# Designing a minibinder against a Clostridium YopX domain protein

The target is a YopX protein domain-containing protein from Clostridium.

Target sequence, possibly one domain of the protein: MNYKYVSESTFDNVGLHDCQIIGIHMDDKFLNLEFDHIDILKNHPLNEFGCSKATGKAKIIFEDFNILNSFVYDKSKIIKGGSPISIIRPIVFNKEMEGMDVIVVETEKNYENHVFCKILCDKNGLYEFWFAFKKVTICWNEFEGDAWFAHWNQEV

Starting binder sequence: MEKELKDILFYYSQKGYKSSAVLYKGIDLEDEEIQEDIRENTSDNTLILKDDDGNVAVITLTPPQ

The two are predicted to dock like this:
Amino acid sequence: MNYKYVSESTFDNVGLHDCQIIGIHMDDKFLNLEFDHIDILKNHPLNEFGCSKATGKAKIIFEDFNILNSFVYDKSKIIKGGSPISIIRPIVFNKEMEGMDVIVVETEKNYENHVFCKILCDKNGLYEFWFAFKKVTICWNEFEGDAWFAHWNQEV
Amino acid sequence: MEKELKDILFYYSQKGYKSSAVLYKGIDLEDEEIQEDIRENTSDNTLILKDDDGNVAVITLTPPQ
Repeated sequence: MNYKYVSESTFDNVGLHDCQIIGIHMDDKFLNLEFDHIDILKNHPLNEFGCSKATGKAKIIFEDFNILNSFVYDKSKIIKGGSPISIIRPIVFNKEMEGMDVIVVETEKNYENHVFCKILCDKNGLYEFWFAFKKVTICWNEFEGDAWFAHWNQEV
Repeated sequence: MEKELKDILFYYSQKGYKSSAVLYKGIDLEDEEIQEDIRENTSDNTLILKDDDGNVAVITLTPPQ
């Protein structure tokens, strides 16, 4: 695949909120997530526009990765006394991620040369994906307009 | 508890284990249906984490092949 823009180690400079996963491909070495678009934040090294910009289709490639767990949130059972409970059951990383909308991405770098990543997603239910990786590459071809949050007087 | 869970899952992943976890949040530990669900997810390959807030994680570890 030929991409006009290829950026390494800039996962913290990309926004995924409200972006949709449209493809997932995984083998022993690579976890590839494809998105309908991503948001290249104002502070991204390849963003020379002065505001955050939405892309067209994009790919994020994780290398040297480990799947830690994947969760689906079961419906809560209300306990007598009014306190809700949650049972959160494991699922498998697979093609069912296609069509999920990303809600939150969190990363943590205190994992021995790995970055921990948690992605919360929605598709008629809440899903949470936990994995670790050593290297990430972000690929896209075009900027298609301002990010949805670019002009909301928000600093991020 | 989430930090401990992440650390355990990462630790075993580096040793080649596959892992999964069922999380029970805000549970009444005396609820028989909840206790039965925990027992059904518990085996010799299982670690159980509990905290003071009624959260339980039942972690299943599969050794590397």

All structures, gains, losses and ties described here are computed estimates, not measurements.

Step 1. The edits are p.Leu23Tyr/p.Asp28Val. Leu23, on the binder's first strand, rests against target Phe71 and Ile88 and shares a backbone hydrogen bond with the latter; binder loop residue Asp28 grazes target Ile79. Built from the starting design, this variant is predicted to be the weaker binder, so the start remains the working design. No reliable pose emerges, leaving no contacts to explain the loss.

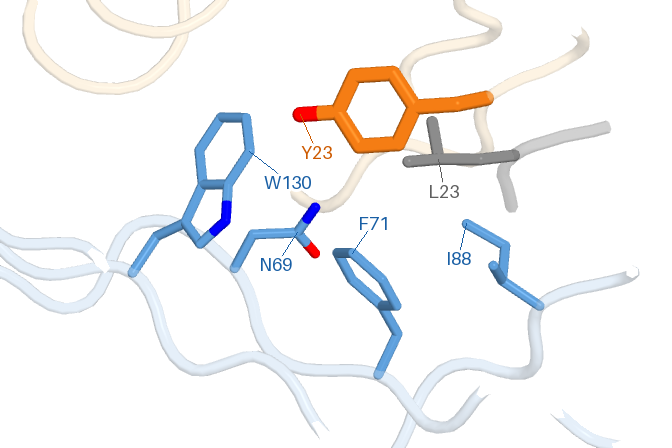
The p.Leu23Tyr site, with the old side chain gray, the new one orange, and target Asn69, Phe71, Ile88 and Trp130 blue. Each close-up shows one of several predicted models, with close polar atoms joined by dashes; the text goes by what most predictions agree on, which may be fewer bonds.

Step 2. In p.Lys6Met/p.Gln14Lys, both edits fall on the binder's first helix. Lys6 forms a salt bridge with target Glu108 and lies against target Phe116 and Trp130; Gln14 skims target Asn66 and His114. Set against the working design, the variant is a stronger predicted binder and replaces it. Met6 keeps the aromatic contacts and adds target Leu68 and Lys118, while Lys14 forms a salt bridge with target Glu112. Flexible, uncharged methionine probably suits this largely hydrophobic patch, though either edit could supply the gain.

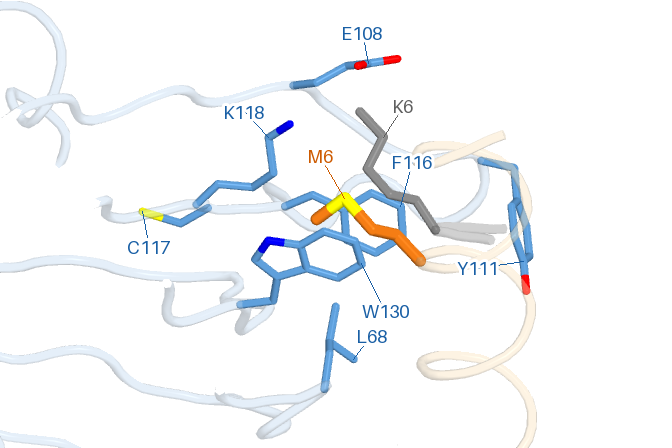
The p.Lys6Met site with target Leu68, Glu108, Phe116, Lys118 and Trp130.

Step 3. Next comes p.Lys3Arg/p.Ser13Thr, on the same helix. Binder Lys3 touches target Glu108 and Phe116, and Ser13 hydrogen-bonds to target Asn66. The mutant is expected to bind about as well as the working design, which stays. Arg3 gains a salt bridge to target Glu108 and a hydrogen bond to the target's Lys109 backbone, but Thr13 loses the serine's bond. These changes may cancel.

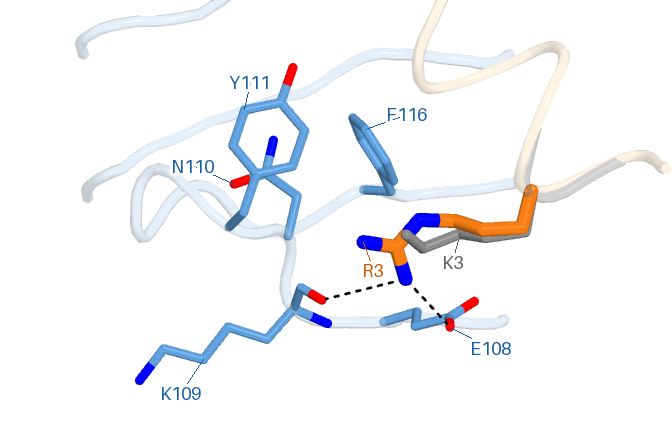
The p.Lys3Arg site with target Glu108, Lys109 and Phe116.

Step 4. The pair p.Met6Trp/p.Tyr24Ala replaces binder Met6, nestled among target Leu68, Phe116, Lys118 and Trp130, and strand residue Tyr24, which leans on target Ile87. Following these edits, the modelled complex is far less stable, and they are dropped. The binder cannot be placed with confidence, so crowding at position 6 and lost packing at 24 are only guesses.

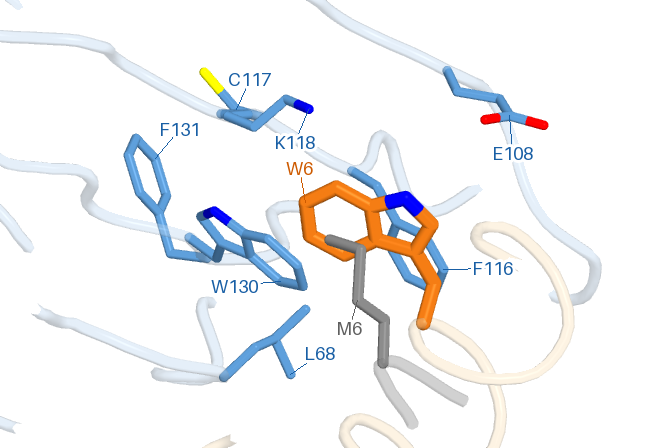
The p.Met6Trp site with target Leu68, Phe116, Lys118 and Trp130.

Step 5. This step tries p.Glu2Met/p.Val22Met. Glu2, on the binder's first helix, pairs with target Lys118 and touches Trp130, close to the target's like-charged Glu128; binder strand residue Val22 meets target Pro90. Built from the working design, the variant is the weaker predicted binder and is set aside. Met22 spreads onto target Ile87 and Arg89, but Met2 cannot make the salt bridge. That loss may outweigh the added packing.

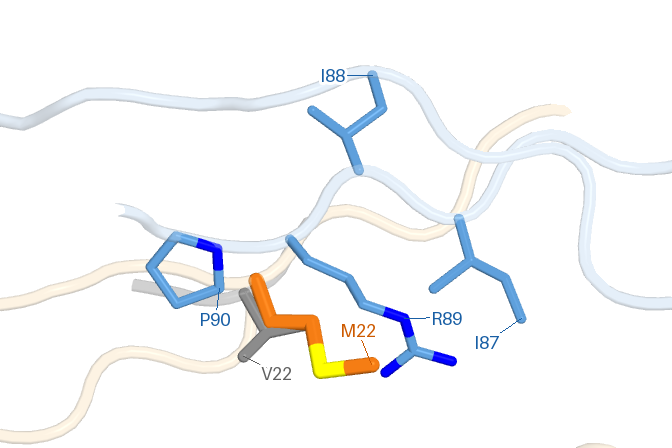
The p.Val22Met site with target Ile87, Ile88, Arg89 and Pro90.

Step 6. The edits are p.Leu23Gly/p.Glu33His. In the working design, Leu23 contacts target Phe71, Ile88 and Trp130, while Glu33, on the second helix, forms a salt bridge with target Lys77. Set against that design, the variant is a far weaker predicted binder and is discarded. Gly23 loses the packing and the backbone bond to target Ile88, and His33 touches target Ile79 with no salt bridge. Glycine probably leaves a gap and loosens the strand, though both edits may contribute.

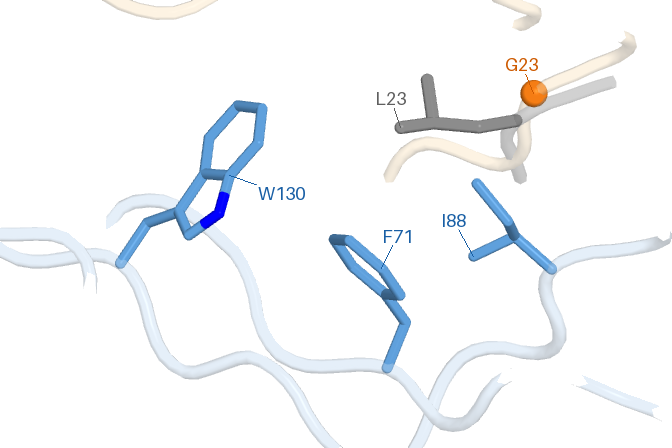
The p.Leu23Gly site with target Phe71, Ile88 and Trp130.

Step 7. With p.Lys14Gln/p.Ser19Pro, binder Lys14, the partner of target Glu112, returns to glutamine. Strand residue Ser19 only brushes target Leu68 and Asn69. The mutant is expected to bind less avidly than the working design and is not kept. Both new residues make only glancing contact. The lost salt bridge is a plausible cause, but proline, lacking a backbone NH, may also disturb the strand.

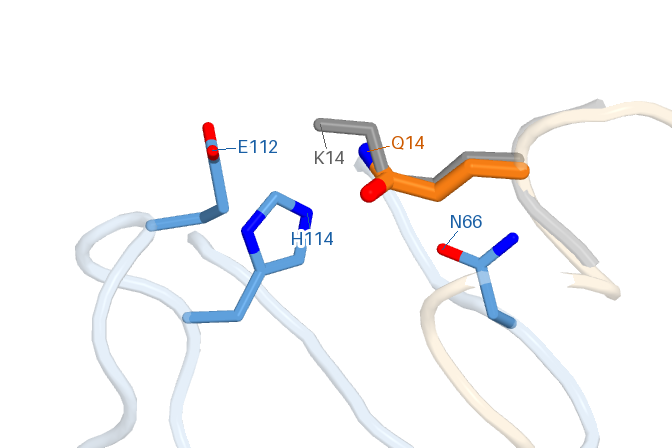
The p.Lys14Gln site with target Asn66, Glu112 and His114.

Step 8. Next is p.Met6Trp/p.Ser20Asn. Binder Met6 sits against target Leu68, Phe116, Lys118 and Trp130, and strand residue Ser20 against target Pro90. Following the edits, the predicted complex is far less stable, so the working design stands. Asn20 keeps the serine's contact, whereas Trp6 loses target Leu68 and Lys118 and meets Glu108. The rigid indole may fit poorly, consistent with step 4, although neither step tests it alone.

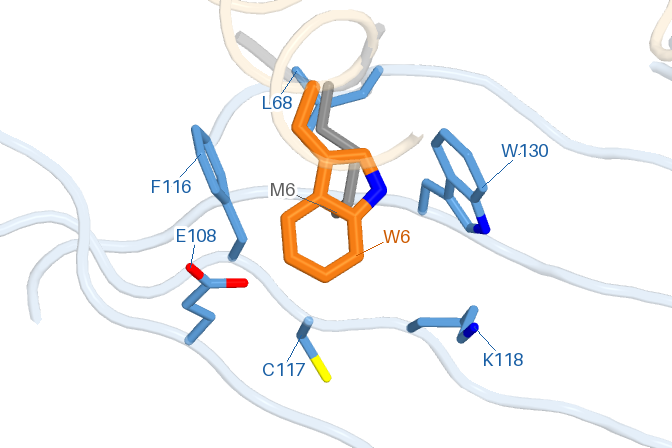
The p.Met6Trp site with target Leu68, Glu108, Phe116, Lys118 and Trp130.

Step 9. The pair p.Tyr24His/p.Glu33Ser alters binder Tyr24, which lies on target Ile87, and Glu33, which pairs with target Lys77. Built from the working design, this variant is predicted to be much the weaker binder and is dropped. Neither new residue holds a lasting contact, and binder Leu23 leaves target Phe71. The smaller side chains probably fall short of their partners, and serine offers no charge.

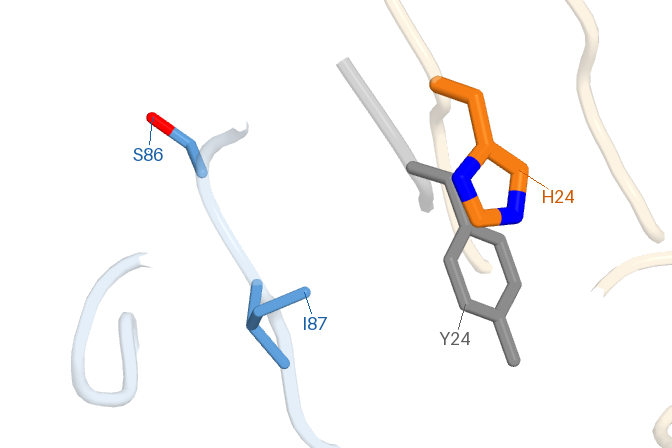
The p.Tyr24His site with target Ser86 and Ile87.

Step 10. This step tries p.Ala21Leu/p.Glu33Arg. On the binder's strand, the Ala21 backbone hydrogen-bonds to target Asn69; binder Glu33 bridges to target Lys77. Set against the working design, the variant is a far weaker predicted binder and is rejected. Leu21 reaches target Asn69, Phe71 and Trp130 but loses the hydrogen bond, and binder Leu23 loses that tryptophan. Arg33 shifts to target Lys80 and Gly81, and binder Asp37 parts from target Arg89. Competition between the leucines and charge reversal near basic target residues could both contribute.

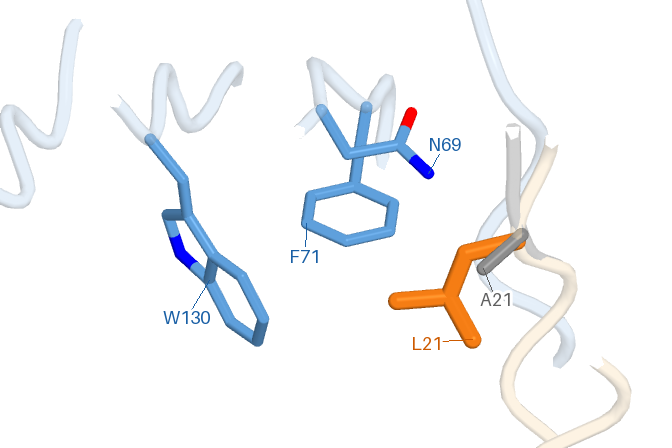
The p.Ala21Leu site with target Asn69, Phe71 and Trp130.

Step 11. The edits are p.Lys25Arg/p.Ile27Val. Binder strand residue Lys25 shares a backbone hydrogen bond with target Ser86 and touches target Ile88; loop residue Ile27 grazes target Ile85. The mutant is expected to bind more avidly than the working design and takes its place. Arg25 keeps the lysine's contacts and adds a hydrogen bond to target Tyr73 and a salt bridge to target Glu128, despite nearing the target's positive Lys118. Val27 still makes little contact, so arginine's longer reach and broad guanidinium group are the likelier cause, though not tested alone.

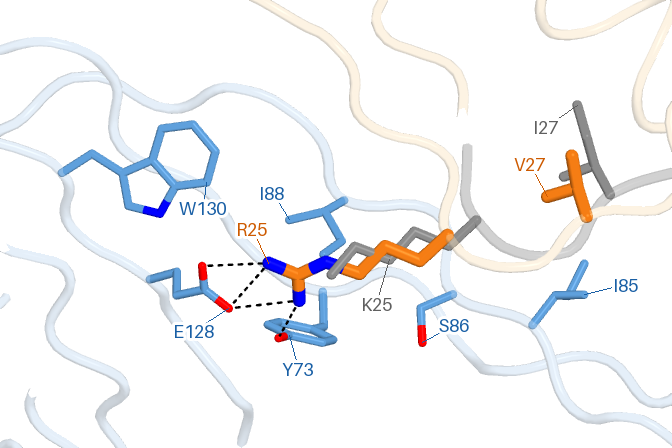
The p.Lys25Arg/p.Ile27Val sites with target Tyr73, Ile85, Ser86, Ile88 and Glu128.

Step 12. Next comes p.Ser13Gln/p.Gly26Leu. Binder Ser13 hydrogen-bonds to target Asn66, and loop residue Gly26 skims target Pro84 and Ile85. Following these edits, the computed complex is far less stable, and neither is kept. There is no dependable pose to interpret. The loop may need glycine's backbone freedom, but that is conjecture.

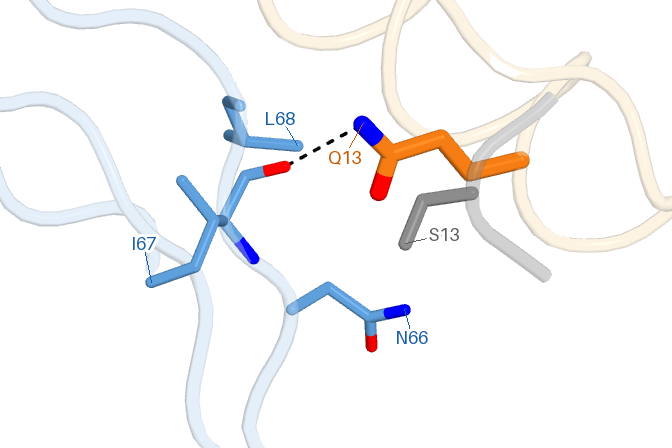
The p.Ser13Gln site with target Asn66, Ile67 and Leu68.

Step 13. The pair p.Leu23Phe/p.Tyr24Phe changes neighbours on the binder's strand: Leu23 contacts target Phe71, Ile88 and Trp130, and Tyr24 contacts target Ile87. Built from the working design, the variant is by far the weaker predicted binder and is discarded. Phe23 keeps its packing partners but loses the backbone bond to target Ile88, Phe24 makes no lasting contact, and binder Ala21 loses its bond to target Asn69. A ring at 23 may pry the strand away, and the missing hydroxyl at 24 may also matter.

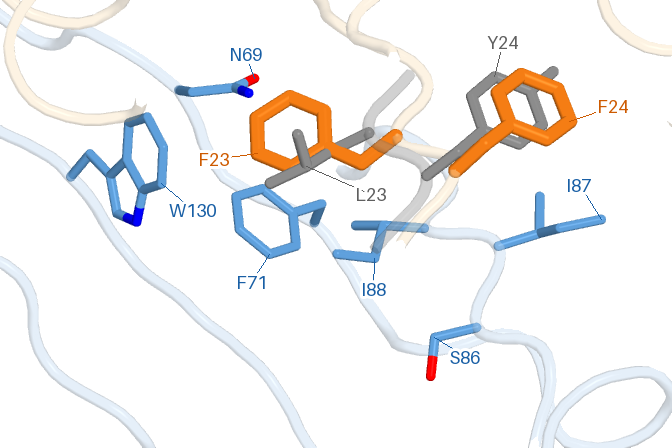
The p.Leu23Phe/p.Tyr24Phe sites with target Asn69, Phe71, Ile87, Ile88 and Trp130.

Step 14. With p.Met6Lys/p.Arg25Lys, the binder regains two starting lysines. Met6 touches target Leu68, Phe116, Lys118 and Trp130, while Arg25 engages target Tyr73, Ser86, Ile88 and Glu128. Set against the working design, the variant is a far weaker predicted binder and is dropped. Lys6 recovers its salt bridge with target Glu108 but loses Leu68 and Lys118; Lys25 loses target Tyr73 and Glu128. This supports Met6 and Arg25 as a pair without dividing the credit.

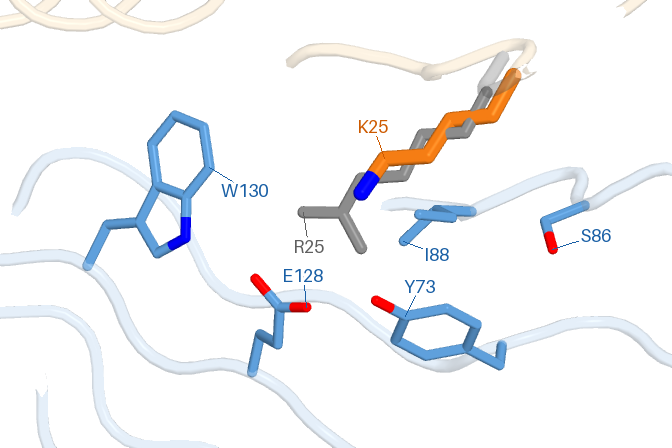
The p.Arg25Lys site with target Tyr73, Ser86, Ile88 and Glu128.

Step 15. This step tries p.Phe10Glu/p.Asp37Glu. Phe10, on the binder's first helix, lies among target Asn66, Leu68, Glu112, His114, Phe116 and Ala132; Asp37, on the second, pairs with target Arg89. The mutant is expected to bind far less avidly than the working design, which stays. Glu10 hydrogen-bonds to target Asn110 and His114 but packs only against Leu68 and Phe116, and Glu37 switches to target Lys77. The new bonds probably cannot repay the cost of putting a charge where a hydrophobic ring sat, though the switch may also hurt.

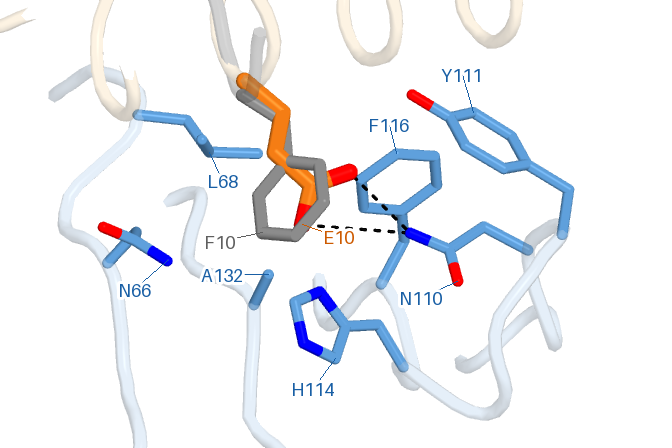
The p.Phe10Glu site with target Leu68, Asn110, His114, Phe116 and Ala132.

Step 16. The edits are p.Arg25Ala/p.Glu33Asn. Binder Arg25 engages target Tyr73, Ser86, Ile88 and Glu128, and binder Glu33 pairs with target Lys77. Following the edits, the modelled complex is far less stable, and they are rejected. Ala25 merely brushes target Ser86, and Asn33 rests on target Lys80. Losing both salt bridges, along with the arginine's other contacts, is the likely cause.

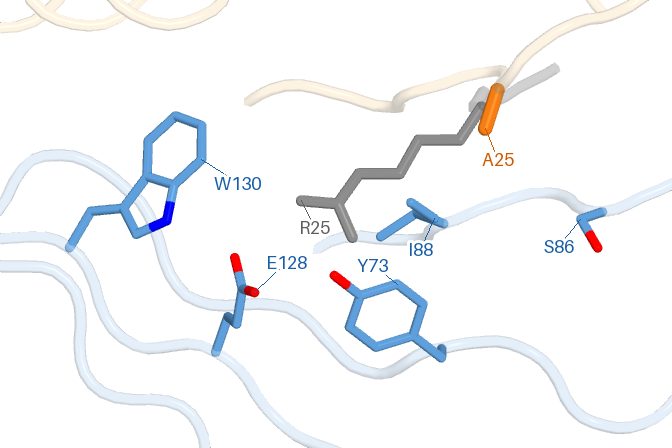
The p.Arg25Ala site with target Tyr73, Ser86, Ile88 and Glu128.

Step 17. Next is p.Ala21Glu/p.Asp37Asn. The binder's Ala21 backbone bonds to target Asn69, and its Asp37 bridges to target Arg89. Built from the working design, the variant is predicted to be much the weaker binder and is set aside. No trustworthy pose shows why. Position 21 may have little room, as step 10 suggests, and neutral Asn37 cannot form a salt bridge.

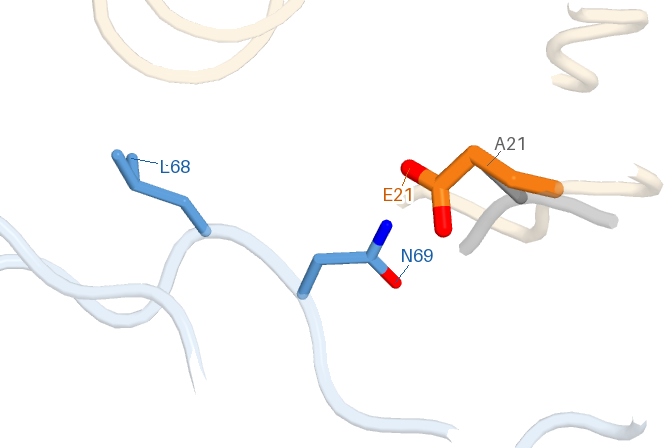
The p.Ala21Glu site with target Leu68 and Asn69.

Step 18. The pair p.Leu5Gln/p.Met6Leu changes binder helix residues that both touch target Trp130, with Met6 also reaching target Leu68, Phe116 and Lys118. Set against the working design, the variant is a far weaker predicted binder and is not kept. Gln5 still meets the tryptophan, but Leu6 loses target Leu68 and Lys118, and the binder strand's contacts shift. Branched leucine may lack methionine's reach, and polar glutamine may cover the ring poorly.

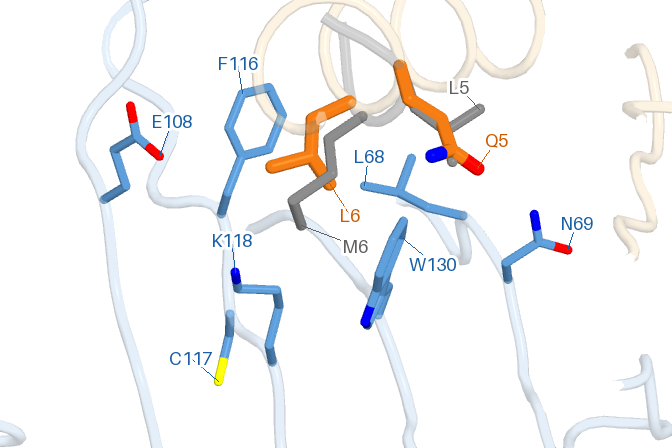
The p.Leu5Gln/p.Met6Leu sites with target Leu68, Phe116, Lys118 and Trp130.

The best design overall comes from step 11 and carries p.Lys6Met/p.Gln14Lys/p.Lys25Arg/p.Ile27Val. It is predicted to bind far better than the start, with a confidently modelled interface.

Final binder sequence: MEKELMDILFYYSKKGYKSSAVLYRGVDLEDEEIQEDIRENTSDNTLILKDDDGNVAVITLTPPQ

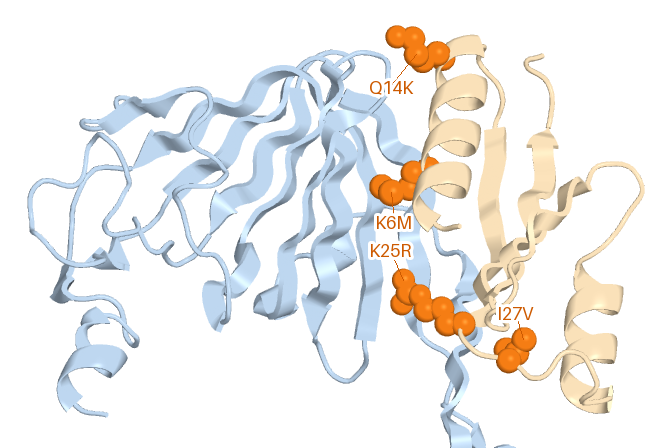
The whole final complex, with the target pale blue, the binder pale orange and side chains that differ from the start as orange spheres.

Because every step pairs two edits, preferences at single positions are inferences. The predictions favor a first helix that lays hydrophobic side chains over target Leu68, Phe116 and Trp130: leucines at binder positions 5 and 9, a long, flexible methionine at 6 and an aromatic ring at 10. Around them, binder Glu2, Ser13 and Lys14 supply polar partners for target Lys118, Asn66 and Glu112, respectively.

On the binder's strand, they favor backbone pairing with target Ser86 and Ile88, supported by a small alanine at 21, leucine at 23, tyrosine at 24 and an arginine at 25 that reaches target Tyr73 and Glu128. On the second helix, they favor acidic Glu33 and Asp37 facing target Lys77 and Arg89.

The changes to avoid, on these predictions, are tryptophan, leucine or lysine at binder position 6, an acid at 10, bulk at 21, glycine or an aromatic ring at 23, smaller side chains at 24 or 25, and loss of negative charge at 33 or 37. Extra packing appears to be a poor trade when it costs a backbone hydrogen bond.